Student: The target is anthranilate synthase, or possibly one domain of it: MRAFEGTAILGVCLGHQAINLAYGGTINRTAPVHGKASEIFHDGRGIFRGLQSPLKGGRYHSLAVEDLAPPLRITATTSDGVVMGVRHRSLPVEGVQFHPESVLTPEGKRLIANWLEGLGR

The starting nanobody, numbered sequentially along its chain, is: EVQLVESGGGLVQAGGSLRLSCAASGSIANVLLLGWYRQAPGKQRVVVASILGDDFISYSNSVKGRFTISRDNAKNTVYLQMNSLKPEDTAVYYCWLNFGIGNGYWGQGTQVTVSS

A model of the two together, with the target as the first chain:
Amino acid sequence: MRAFEGTAILGVCLGHQAINLAYGGTINRTAPVHGKASEIFHDGRGIFRGLQSPLKGGRYHSLAVEDLAPPLRITATTSDGVVMGVRHRSLPVEGVQFHPESVLTPEGKRLIANWLEGLGR
Amino acid sequence: EVQLVESGGGLVQAGGSLRLSCAASGSIANVLLLGWYRQAPGKQRVVVASILGDDFISYSNSVKGRFTISRDNAKNTVYLQMNSLKPEDTAVYYCWLNFGIGNGYWGQGTQVTVSS
Repeated sequence: MRAFEGTAILGVCLGHQAINLAYGGTINRTAPVHGKASEIFHDGRGIFRGLQSPLKGGRYHSLAVEDLAPPLRITATTSDGVVMGVRHRSLPVEGVQFHPESVLTPEGKRLIANWLEGLGR
Repeated sequence: EVQLVESGGGLVQAGGSLRLSCAASGSIANVLLLGWYRQAPGKQRVVVASILGDDFISYSNSVKGRFTISRDNAKNTVYLQMNSLKPEDTAVYYCWLNFGIGNGYWGQGTQVTVSS
């Protein structure tokens, strides 16, 4: 997992899944989602600070985090338990399964702004 | 499988208070997401309060400052304290717990009726 040390990372969709895999977790098939918004319950911290929970997040995926890698914590989920966000417990590494850039994610620009503000400090 | 039983609903005058309880048939210590939803007549079920993991609590804007969600892991029970009740709070209230994909459970609901 040294590949992420010293670099701040935000993984989106496949990047979120790759973060979990890189730290020793697993990915598996889930019910496919072809461009639908879901309610995303989140922890109000990091990229989610100041955002309402739940928020709407656009989803386009058929794979999801199955086993969470030990150094990660879950930061967001759907009501049916699909992991929608992860954060490394000590490194500046976060990921989201939903698409902040989608029109289906109205708060997406604020989420990205939160990420960028965390970097520029 | 976990069974959930809500209690504490009833008829109350506007401005009054109720405390809802949701008793789980098993441990809630490792729940990923828990919460209270409500469904008013002719409307869709909507979330009013939630806890993610151990400690992140969120409320809908319509109940913020009036409702308080809490949990007692030793009793495997989730609570919703509802103060300053309004007629628009009239609904069936459902508790809900999710332990991960495929492990979500709903209660049968308890009616809350707020009269003016």

Tutor: Every structure and binding effect we discuss is inferred by computation, not observed in an experiment.

Student: The first candidate is p.Tyr59Leu, in the nanobody's CDR2. Tyr59 makes a backbone hydrogen bond to the target's Gln52. What happens?

Tutor: It performs about equally in silico, so the starting sequence remains the working design. Leu59 only grazes Gln52, which suggests that neither the aromatic ring nor that bond contributes much.

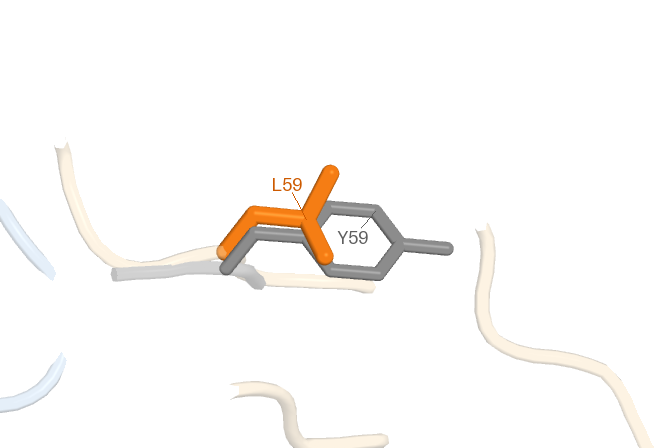
The p.Tyr59Leu swap, with the old side chain gray and the new one orange; target residues, blue in these close-ups, are too distant to appear here. These views use one predicted model apiece and draw its polar contacts as dashes; the text goes by what most predictions agree on, which may be fewer bonds.

Student: In CDR1, Leu32 lies against the target's Ile74 and Thr77. What does p.Leu32Glu do?

Tutor: It makes a far poorer predicted binder, with no reliable placement on the target, and is dropped. Pressing a charged carboxylate against Ile74 would probably cost it water without providing a compensating partner.

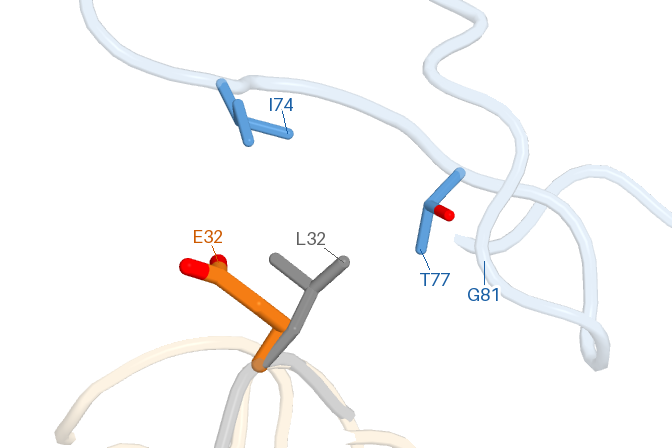
The p.Leu32Glu swap, overlaid on the earlier pose, with target Ile74, Thr77 and Gly81.

Student: Leu52, in CDR2, rests on the target's His42 and Asp43. How about its isomer, through p.Leu52Ile?

Tutor: That underperforms badly in silico, and the complex becomes too uncertain to read contacts from. Isoleucine branches at the beta carbon, right beside the backbone, and this site may not accommodate that shape. Leu52 stays.

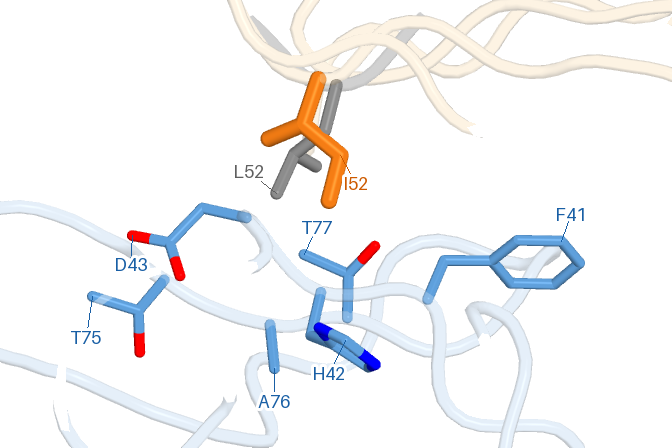
The p.Leu52Ile swap near target Phe41 to Asp43 and Thr75 to Thr77.

Student: And p.Leu52Thr, which offers His42 and Asp43 a smaller, polar neighbor?

Tutor: This too is a much poorer predicted binder without a dependable binding arrangement, so it is set aside. Threonine shares isoleucine's beta branch and offers less nonpolar surface. Both may leave empty the space that leucine reaches.

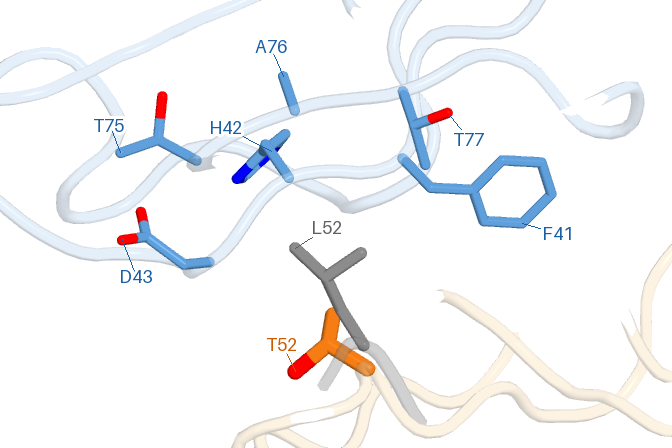
The p.Leu52Thr swap, overlaid on the earlier pose, near target Phe41 to Asp43 and Thr75 to Thr77.

Student: Gly104, in CDR3, has no consistent contact with the target. What comes of p.Gly104Ala?

Tutor: The candidate outperforms the starting sequence in silico and becomes the working design. Ala104 sits against the target's Asp80. Elsewhere, the binder's Leu52 reaches the target's Phe41, and Ile101 forms a backbone-to-backbone hydrogen bond with the target's Gly81. The methyl group plausibly fills a small gap while restricting the loop's flexibility.

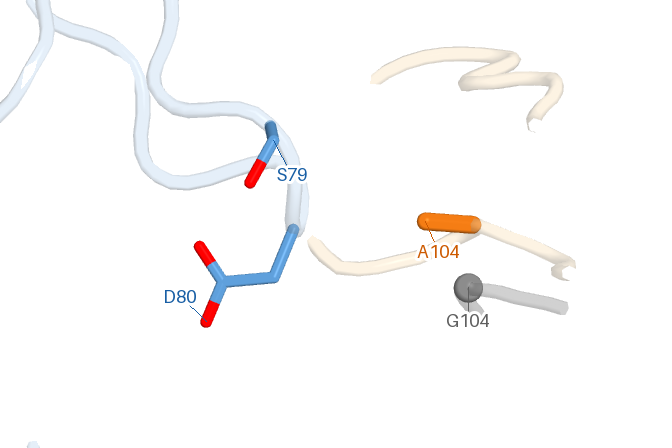
The p.Gly104Ala swap beside target Ser79 and Asp80.

Student: In that design, Gly102 of CDR3 also bonds backbone to backbone with the target's Gly81. What about p.Gly102Asn?

Tutor: It is a better predicted binder, and we carry Asn102 forward alongside Ala104. Position 102 keeps its bond to Gly81, while Ile101 loses its own, and the binder's Tyr37 gains a hydrogen bond to the target's Ser79. The new side chain shows no contact that explains the gain. Asparagine tolerates many of glycine's turn conformations, so it may steady the loop.

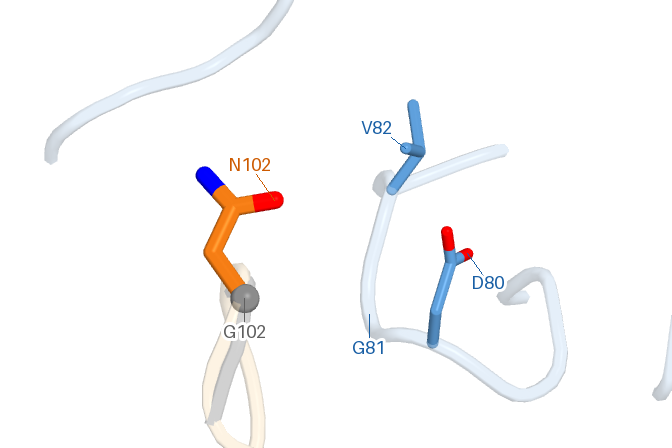
The p.Gly102Asn swap with target Asp80, Gly81 and Val82.

Student: Phe56, in CDR2, covers the target's His42, Asp43 and Gly44. How does p.Phe56Leu fare?

Tutor: It underperforms the working design by a wide margin in silico, yielding no trustworthy model of the complex, so Phe56 stays. Leucine is hydrophobic too, but its shorter, forked side chain may be unable to lie along that stretch.

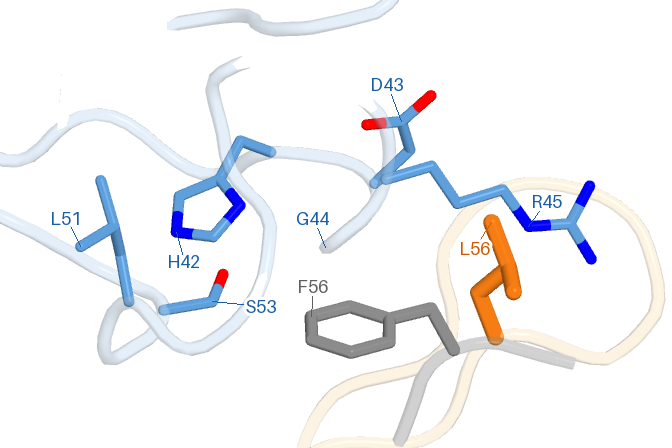
The p.Phe56Leu swap near target His42 to Arg45, Leu51 and Ser53.

Student: CDR3's Ile101 now nestles against the target's Glu66 and Val83. What is the effect of p.Ile101Gln?

Tutor: The result is a far poorer predicted binder, which we discard. Gln101 hydrogen-bonds to the backbone of Glu66 and makes a backbone bond with Gly81, but no longer packs against Val83. Those bonds apparently cannot repay the lost nonpolar fit, perhaps because they only replace bonds to water.

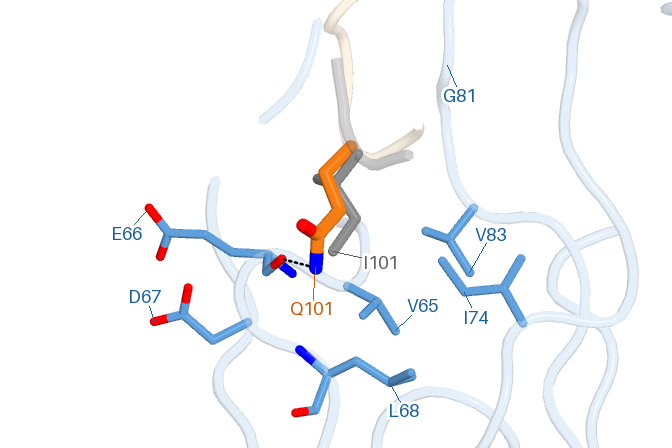
The p.Ile101Gln swap among target residues including Glu66, Ile74, Gly81 and Val83.

Student: Ser50, in CDR2, touches the target's Phe41. What if p.Ser50Ile puts a hydrophobic side chain by that ring?

Tutor: In silico it underperforms severely and finds no convincing position on the target. The binder's Leu33, Val47 and Leu52 already surround Phe41, so there may be room for only a small residue. We keep Ser50.

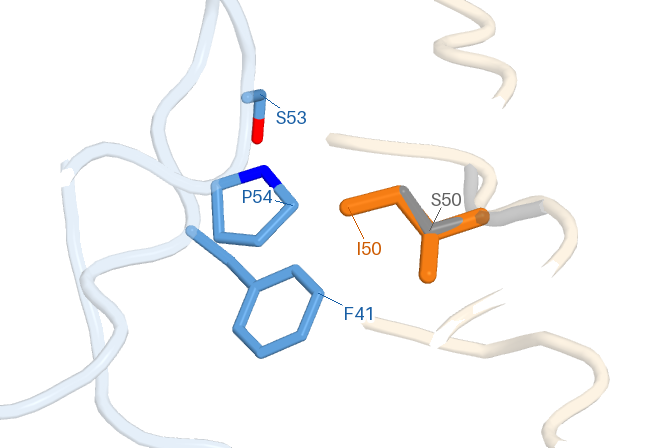
The p.Ser50Ile swap, overlaid on the earlier pose, with target Phe41, Ser53 and Pro54.

Student: Back at Leu32, which contacts the target's Ile74 and Thr77, what does p.Leu32Tyr give?

Tutor: A much poorer predicted binder, so leucine is retained. Tyr32 still meets both residues, and the binder's Tyr37 gains a hydrogen bond to the target's Glu39, but its Asn98 loses one to Thr77. The larger ring may shift the interface. Together with the glutamate result, this suggests a preference for a moderately sized, nonpolar side chain.

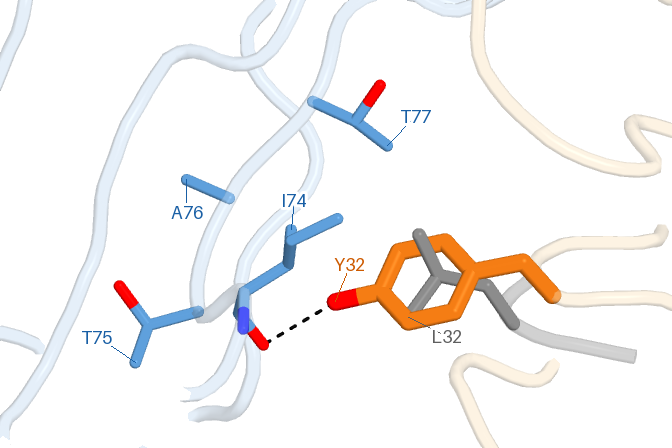
The p.Leu32Tyr swap beside target Ile74 to Thr77.

Student: And p.Phe56Met, replacing the ring that lies over the target's His42, Asp43 and Gly44?

Tutor: That is a comparable predicted binder, and the working design keeps Phe56. Met56 contacts the same stretch, so aromaticity seems dispensable. A long, flexible side chain can probably follow a surface that leucine fits badly.

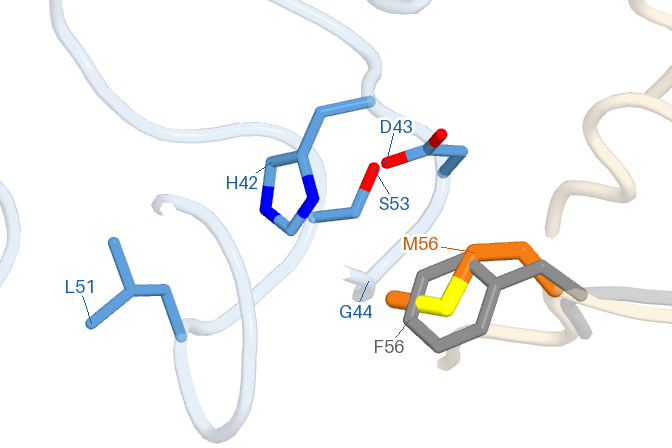
The p.Phe56Met swap near target His42 to Gly44, Leu51 and Ser53.

Student: Gly100, in CDR3, only brushes the target's Gly81. How does p.Gly100Leu turn out?

Tutor: It underperforms heavily in silico and is not kept. Leu100 is just as marginal to the interface, so the contacts do not explain the drop. The loop may need a backbone conformation that comes easily to glycine.

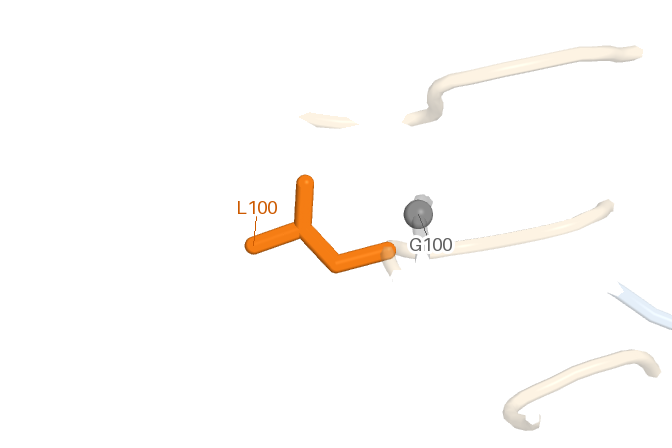
The p.Gly100Leu swap, with no target residue near enough to draw.

Student: What about p.Ile101Pro, where isoleucine leans on the target's Glu66 and Val83?

Tutor: This candidate is a far poorer predicted binder, and Ile101 remains. Pro101 merely skims Val65, Glu66, Gly81 and Val83. The binder also loses Asn102's backbone bond to Gly81 and Leu52's contact with Phe41. Proline probably reshapes the loop and, like glutamine, fails to reproduce isoleucine's nonpolar packing.

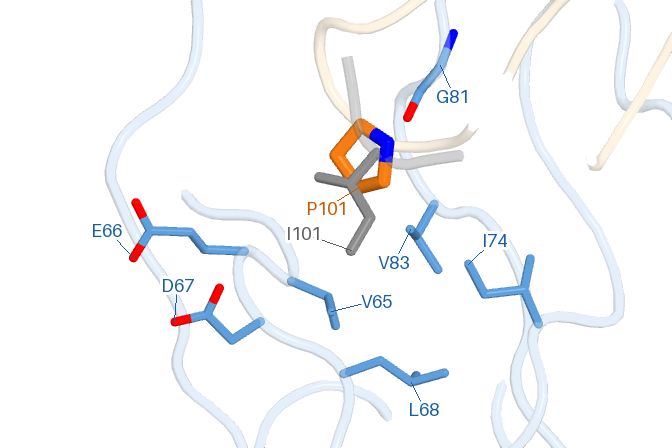
The p.Ile101Pro swap among target residues including Val65, Glu66, Gly81 and Val83.

Student: Leu52 currently contacts the target's Phe41, His42 and Asp43. What happens with p.Leu52Phe?

Tutor: It outperforms the working design in silico and takes its place. Phe52 keeps those contacts and extends to Thr75 and Ala76, and Ile101 regains its backbone bond to Gly81. The binder gives up Leu33's contact with Thr77 and the hydrogen bonds from Tyr37 to Ser79 and Asn98 to Thr77. A broad ring bridging neighboring target strands seems to be worth more than those losses.

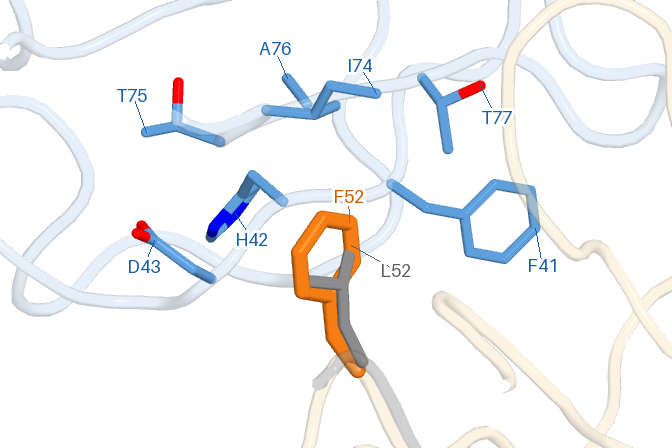
The p.Leu52Phe swap near target Phe41 to Asp43 and Ile74 to Thr77.

Student: Asn103, in CDR3, makes only glancing contact with the target's Asp80. What does a positive charge do, through p.Asn103Arg?

Tutor: Performance in silico is essentially unchanged, so we stay with Asn103. Arg103 hardly reaches Asp80 either, and no salt bridge appears. The side chain probably remains mostly in solvent, where an opposite charge nearby counts for little.

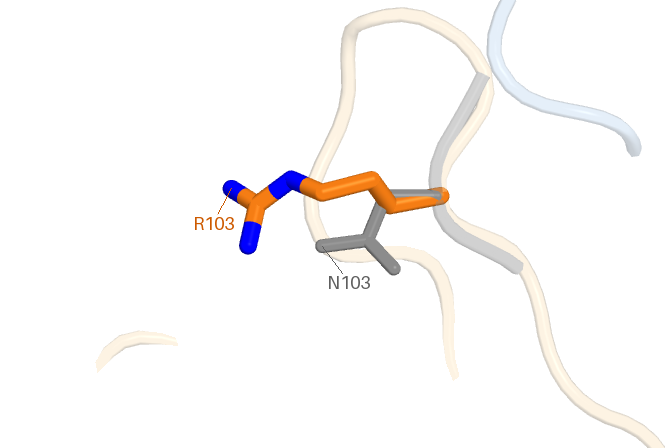
The p.Asn103Arg swap, with no target residue within drawing range.

Student: Phe52 spans the target's Phe41, His42, Asp43, Thr75 and Ala76. How does p.Phe52Ile compare?

Tutor: It is a much poorer predicted binder and is rejected. Ile52 holds on to only His42 and Asp43. The binder's Val47 also loses contact with the target's Pro54, and Ile101's backbone bond to Gly81 disappears. As with the earlier swaps here, a compact, beta-branched residue seems unable to fill the site.

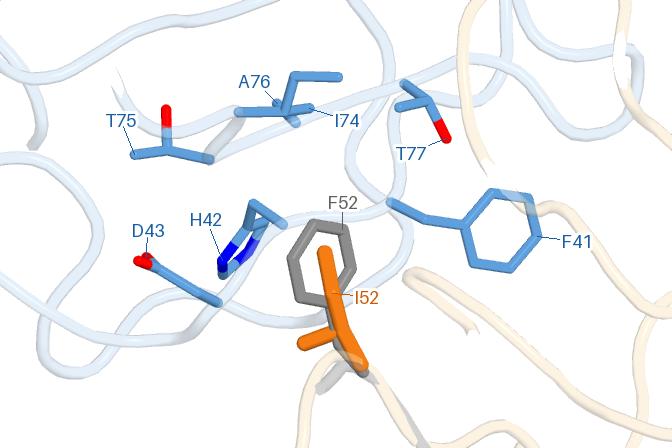
The p.Phe52Ile swap near target Phe41 to Asp43 and Ile74 to Thr77.

Student: Which design comes out best overall?

Tutor: The one carrying p.Gly104Ala, p.Gly102Asn and p.Leu52Phe. It is a far better predicted binder than the starting nanobody, and its interface is modelled with confidence. Its sequence is: EVQLVESGGGLVQAGGSLRLSCAASGSIANVLLLGWYRQAPGKQRVVVASIFGDDFISYSNSVKGRFTISRDNAKNTVYLQMNSLKPEDTAVYYCWLNFGINNAYWGQGTQVTVSS

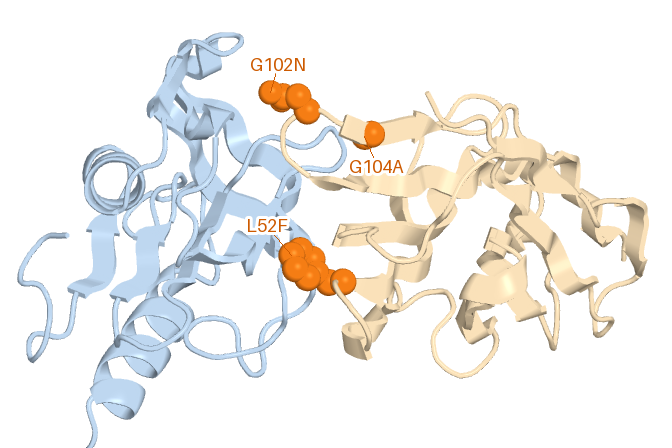
The whole final complex, with the target pale blue, the binder pale orange and the side chains that differ from the start as orange spheres.

Student: So what does this target want from a binder?

Tutor: The predictions favor well-shaped nonpolar side chains over the target's strands and adjoining loops. On the binder, that means a broad ring at 52, reaching from Phe41 to Thr75 and Ala76, and phenylalanine or methionine at 56, along His42 to Gly44. It also means leucine at 32 against Ile74 and Thr77, isoleucine at 101 against Glu66, Ile74 and Val83, and a small residue at 50 beside Phe41.

They also favor a CDR3 that follows the target's loop from Thr78 to Gly81, with Gly100 retained, Asn102 bonding through its backbone and Ala104 against Asp80. The binder's Trp96 and Asn98 hydrogen-bond to that loop's backbone, and its Asp55 forms a salt bridge with the target's Arg45, though no swap tests those positions. Positions 59 and 103 look more forgiving.

The predictions argue against beta-branched residues at 52, leucine at 56, added bulk at 50 or 100, glutamate or tyrosine at 32, and glutamine or proline at 101. At the closely packed positions, shape appears to matter as much as hydrophobicity, and an added hydrogen bond does not seem to make up for a worse fit.